# Recognizing a strand and its neighboring helices on a willow A/B barrel protein

How can one small protein satisfy the polar backbone of a β-strand while covering the mixed hydrophobic and charged surface of the helices beside it? This site on the stress-response A/B barrel domain-containing protein from Salix posed that problem to a 75-residue minibinder.

Target sequence: MKGVVKHIVLAKFKEGVTKAEIEKLIKDYADLRNHIKQVKSFEWGTDVSIENLNQGFTHIFETTFATLEDRSAYVAHPDHVKFGTQLFPTLEKVIGIDFVPSPEP

Starting binder: QNNFYAFDFSGGYTEEERARAFFDMFFGELEDYIQQARERGRDPEAAEALHAELTAALTAIKDEWLRKAREKAAQ

Predicted complex (target, then binder):
Amino acid sequence: MKGVVKHIVLAKFKEGVTKAEIEKLIKDYADLRNHIKQVKSFEWGTDVSIENLNQGFTHIFETTFATLEDRSAYVAHPDHVKFGTQLFPTLEKVIGIDFVPSPEP
Amino acid sequence: QNNFYAFDFSGGYTEEERARAFFDMFFGELEDYIQQARERGRDPEAAEALHAELTAALTAIKDEWLRKAREKAAQ
């Protein structure tokens, strides 16, 4: 398993935010890799869990980086912060958490 | 350096309150990034120039968001 840095965002959108608005935000989030060279990959999806433990979060976003340094450069990048100003007003709640996959035992 | 943030805005926060919480987090992340650059760099002037550049850019973004939030609140 290759070590990369995984930047995870869990989101719940406010009631009243439309499907079209969410789709545009997702497209703009995905497009950050065209503006920020440190981005290695981006994926997203919606919750499909069955254990009733999702705490109301509906959307998952994953951005990966080669190093913690690249992740920090991304987080501080003005285009990332500007995108965040479009995303955060639409959210009821959000969690961001980063990890480096642990070696296999 | 792991980062973690959690925001729950279901309690009726104003747009300005959201903006301030968001930017407090990102300015903290900027300071951490610059400190890493200082520790790695052989050119301390480059780290300080980067700090000034990114601080100015993020401040401009914050000021524009707060301006828009105040205009919306006045409608």

All structures and binding outcomes were computational predictions, with none measured experimentally. Substitutions were made in the binder, and each mutant was compared with the parent, the best design up to that point.

## The paired strands

D8I ranked lower than the starting design. Binder D8 had rested against target K93, so isoleucine may have removed a favorable pairing of charges. The mutant could not be placed reliably on the target, which left that explanation uncertain.

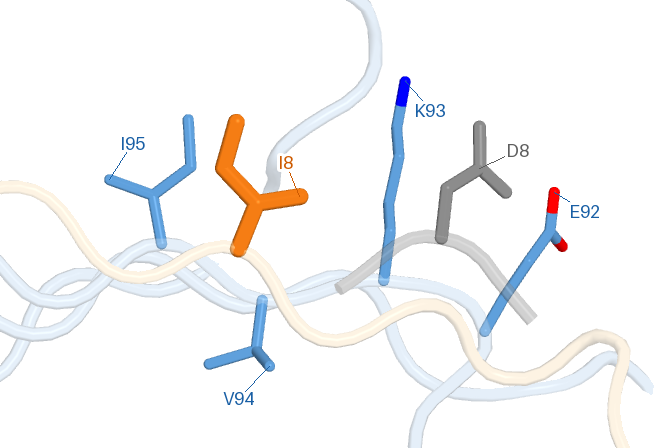
D8I is overlaid on the parent's pose, with the old side chain gray, the new one orange and target E92, K93, V94 and I95 blue. Each close-up shows one of several predicted models, with close polar atoms joined by dashes; some don't hold up in repeat predictions, and the text doesn't count them.

## The far end of the first helix

R40Q left predicted binding essentially unchanged. Arginine had formed a salt bridge with target E69, which glutamine only grazed, and binder L58 lost contact with target P78. The salt bridge apparently contributed little, as is common for ion pairs exposed to water.

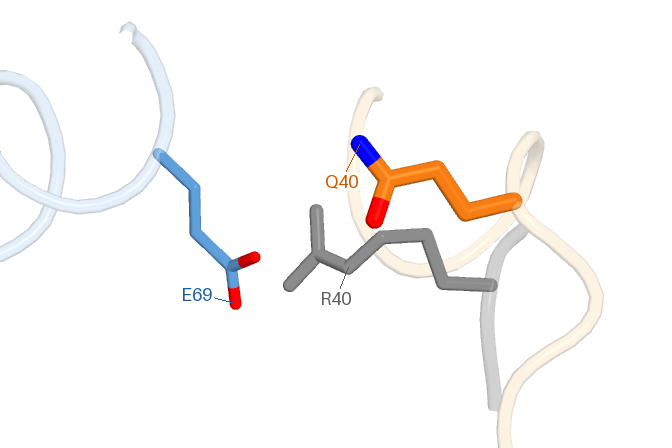
R40Q is shown beside target E69.

A37L strengthened the modelled interaction and became the parent. Alanine had made no consistent contact, whereas leucine reached target E69, plausibly covering the hydrocarbon portion of its side chain. The gain came even though binder L58 again parted from target P78.

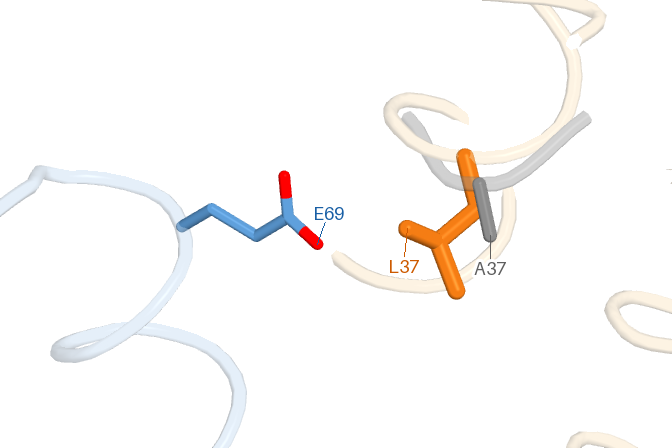
A37L is shown with target E69.

## The N-terminal segment and the face of the first helix

N3H+Y33Q ranked far lower. Histidine preserved the loop's backbone hydrogen bond and packing with target D98. In the helix, tyrosine had covered target S72 and A73, but glutamine touched only S72, and binder F23 lost target V81. Removal of the broad ring seemed the likelier cause, although neither substitution was tested alone.

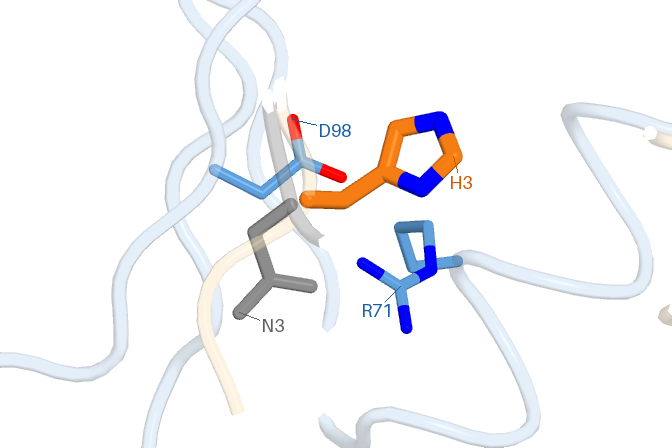
N3H is shown near target R71 and D98.

With Y5Q+F7E, predicted binding was much weaker. Binder Y5 and F7 had made backbone hydrogen bonds to target G96 and V94, respectively, and the F7 ring had lain against target F88 and V94. Neither replacement held a steady contact, and the flanking bonds from binder N3 to target D98 and binder F9 to target E92 also vanished. The strand pairing probably depended on support from one or both aromatic side chains.

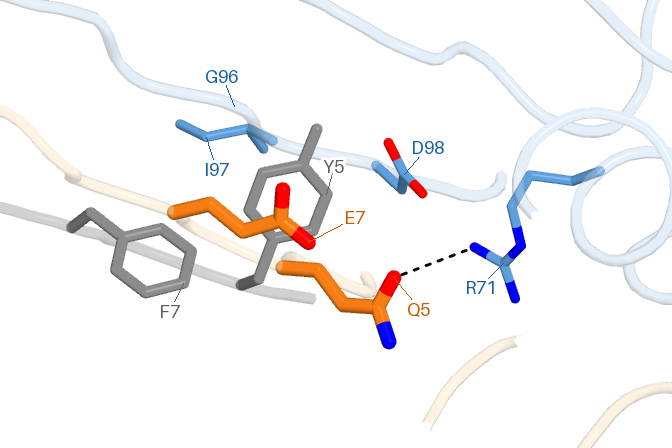
Y5Q+F7E is shown with the parent overlaid on the mutant's pose, near target R71, G96, I97 and D98.

F22K weakened the modelled interaction. From the first helix, phenylalanine had spanned target V81, G84, T85 and F88; lysine retained only F88. Other contacts shifted, including a new salt bridge from binder E15 to target K14, but a charged, flexible chain appeared poorly suited to this largely nonpolar patch.

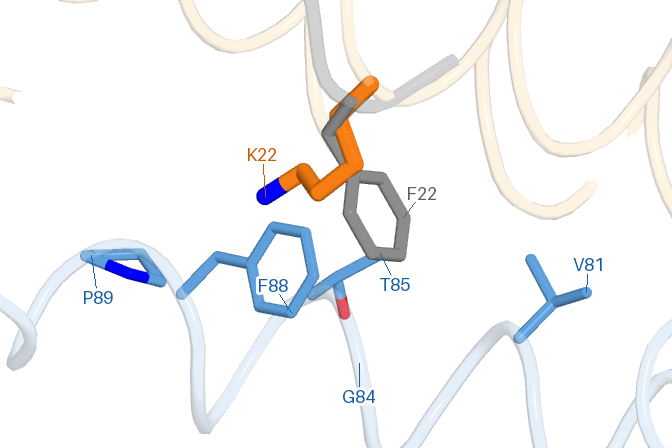
F22K is shown among target V81, G84, T85, F88 and P89.

Q36S made no appreciable difference to the ranking. Glutamine, in the first helix, had merely brushed target S72, so serine's lack of a steady contact presumably cost little.

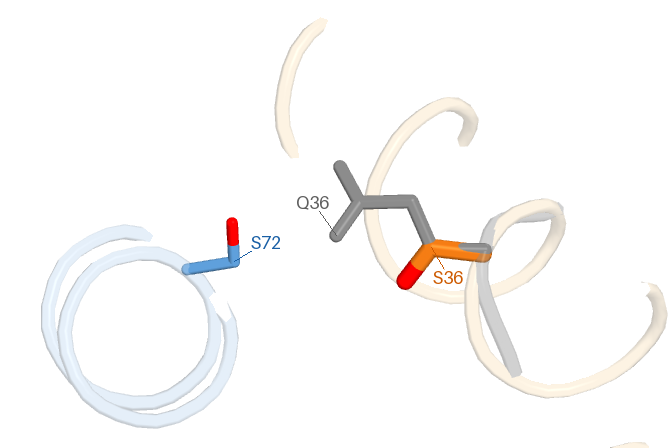
Q36S is shown beside target S72.

Q36H+L58I also ranked level with the parent and was not retained. Histidine reached target E69, while isoleucine in the second helix maintained leucine's contact with target V81. Binder E15 gained a salt bridge to target K14 and binder F22 lost target V81, changes that may have been minor or mutually offsetting.

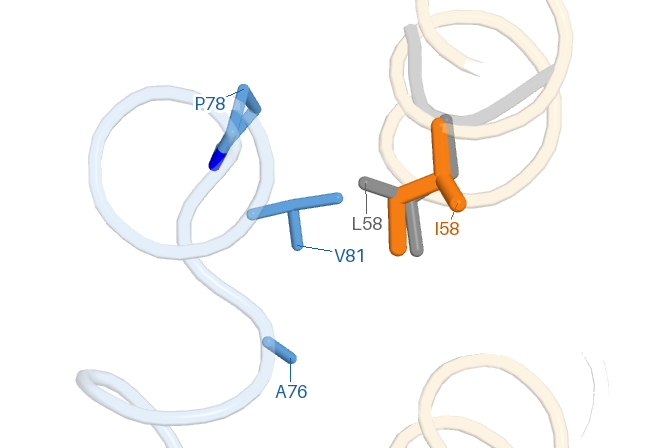
L58I is shown with target A76, P78 and V81.

Predicted binding was weaker for F22W. Tryptophan kept target F88 and reached V94, but abandoned V81, G84 and T85. Binder F7 and F9 also lost their hold on target F88, suggesting that the larger ring disturbed its neighbors. Taken with F22K, this implied that both size and nonpolar character mattered here.

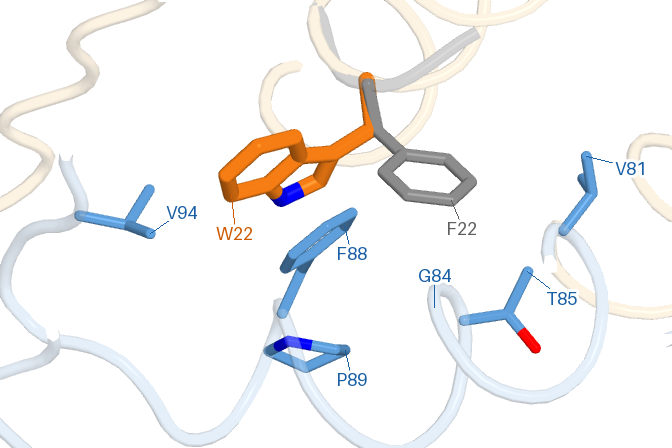
F22W is shown among target V81, G84, T85, F88, P89 and V94.

## Side chains along the strand and first helix

A6Y+Q36M ranked higher, and both substitutions joined A37L in the parent. Alanine had only skimmed target V94 and I95, whereas tyrosine lay against target F57, K93 and I95, whose aromatic and aliphatic surfaces could complement a ring. Methionine met target E69 in place of glutamine's glancing contact with S72. Histidine had reached E69 without a net gain, hinting that tyrosine mattered more, but the contributions were not separated.

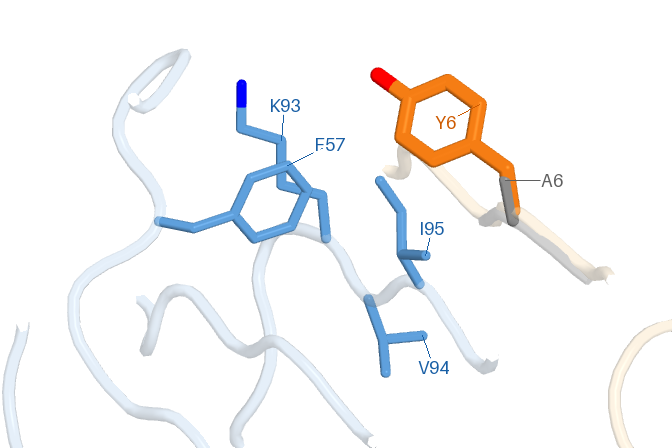
A6Y is shown with target F57, K93, V94 and I95.

The modelled interaction grew stronger with R18Q+F26M, and this pair in the first helix was carried forward. Arginine had hydrogen-bonded to the backbone of target L91 while holding its positive charge near target K14. Neutral glutamine instead hydrogen-bonded to K14, plausibly relieving repulsion. Methionine kept phenylalanine's contacts with target V75 and V81 but lost H80. Binder E15 also gained target P89, and binder L58 regained target P78. Neither substitution could be credited individually.

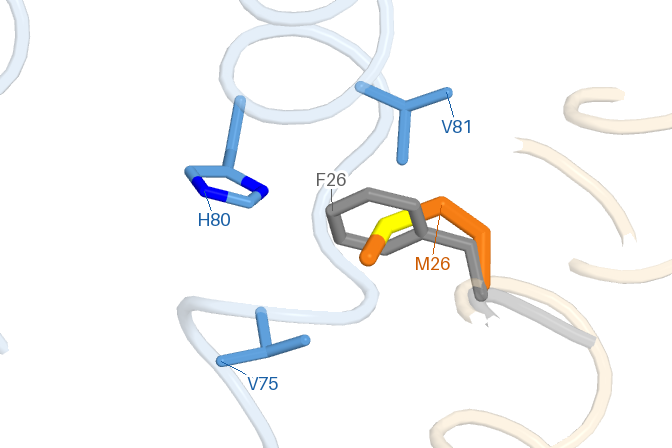
F26M is shown against target V75, H80 and V81.

## The second helix and the strand's aromatic positions

Q1Y+L58W made predicted binding far weaker. Neither residue at binder position 1 engaged the target consistently. Leucine had touched target P78 and V81, whereas tryptophan touched A76 and V81, and binder L54 and A57 lost P78 as well. The bulky ring may have pushed the second helix off this proline, though an effect of Q1Y could not be excluded.

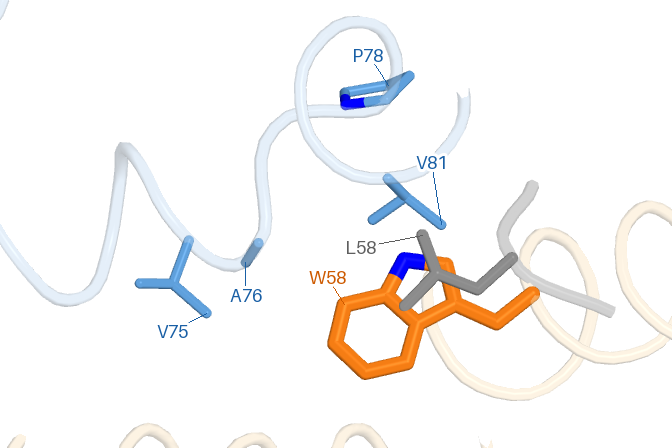
L58W is shown near target V75, A76, P78 and V81.

F4K+I61K ranked below the parent. Phenylalanine had covered target I95 and I97, and isoleucine had met target P78, V81 and K82. The lysines made only marginal contacts, and binder N3 lost its backbone bond to target D98. Lost hydrophobic packing at either site, or repulsion between binder K61 and target K82, could have been responsible.

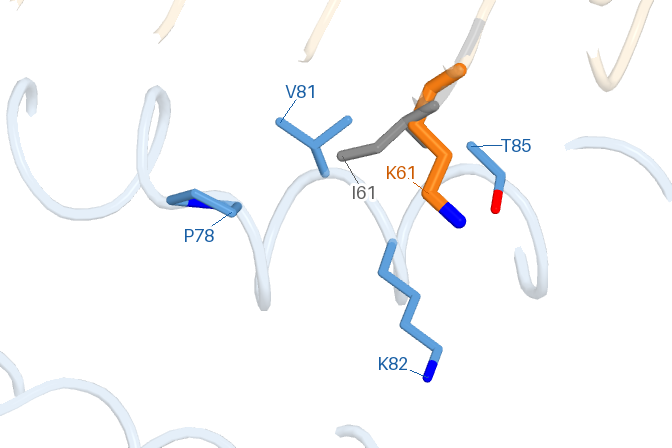
I61K is shown with target P78, V81, K82 and T85.

Predicted binding held steady with Y6F, so the parent kept tyrosine. Phenylalanine preserved the contacts with target F57 and I95 and also touched K93, suggesting that the hydroxyl group was dispensable.

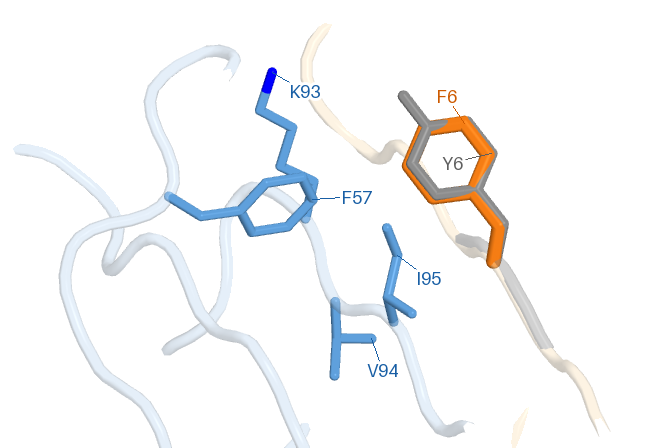
Y6F is shown beside target F57, K93, V94 and I95.

F4L likewise ranked about the same and was not adopted. Leucine retained target I97 but lost I95, while binder Q1 gained a hydrogen bond to target R71. A smaller hydrophobic side chain seemed sufficient at this strand position.

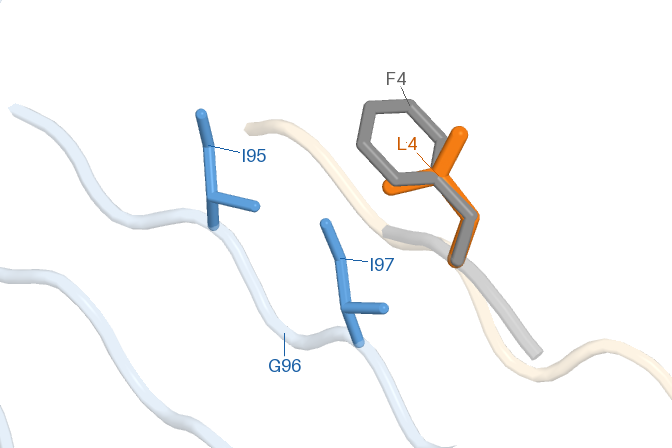
F4L is shown alongside target I95, G96 and I97.

A57E+L58F left the modelled interaction much as it was, and the parent stood. Glutamate maintained alanine's contact with target P78. Phenylalanine kept target V81 and exchanged P78 for A76, while binder M26 lost V81. Unlike in the mutant containing L58W, binder positions 54 and 57 stayed on target P78, which may explain the tolerance.

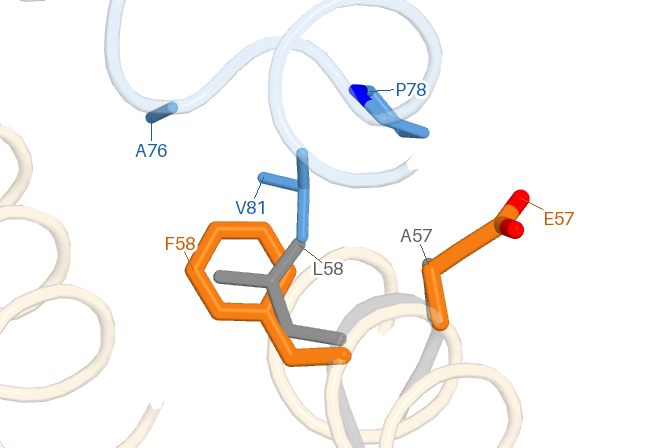
A57E+L58F is shown with target A76, P78 and V81.

## The interface as a whole

The best design carried A6Y+R18Q+F26M+Q36M+A37L. It ranked far higher than the start, and its interface was predicted with confidence.

Final binder: QNNFYYFDFSGGYTEEEQARAFFDMMFGELEDYIQMLRERGRDPEAAEALHAELTAALTAIKDEWLRKAREKAAQ

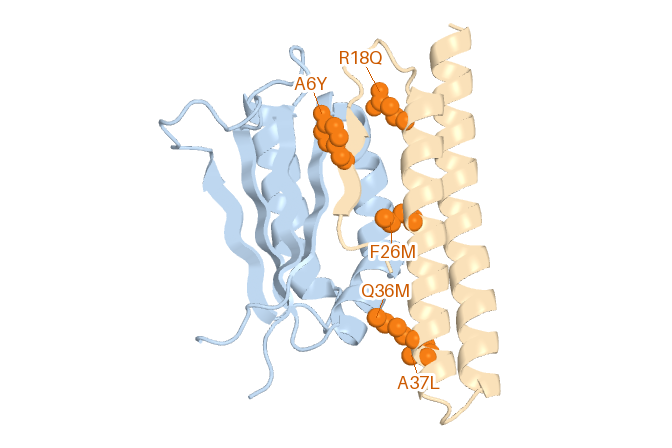
The final complex is shown with the target pale blue, the binder pale orange and side chains differing from the start as orange spheres.

The predictions favored a binder whose positions 3, 5, 7 and 9 paired with the backbone of target D98, G96, V94 and E92, supported by aromatic side chains at 5 and 7. Either tyrosine or phenylalanine suited binder position 6, and phenylalanine or leucine suited position 4.

In the binder's helices, they favored phenylalanine at 22 against target V81 and F88, leucine at 37 beside target E69, and hydrophobic residues at 54, 58 and 61 around target P78. Paired substitutions gave more tentative support to glutamine at binder position 18 near target K14, methionine at 26 and 36, and tyrosine at 33. The salt bridge from binder R40 appeared optional.

The predictions disfavored isoleucine at binder position 8, lysine or tryptophan at 22, and polar replacements at 5 and 7 together. Glutamine at 33, tryptophan at 58 and lysine at 4 or 61 also looked best avoided, although each was seen only alongside another substitution.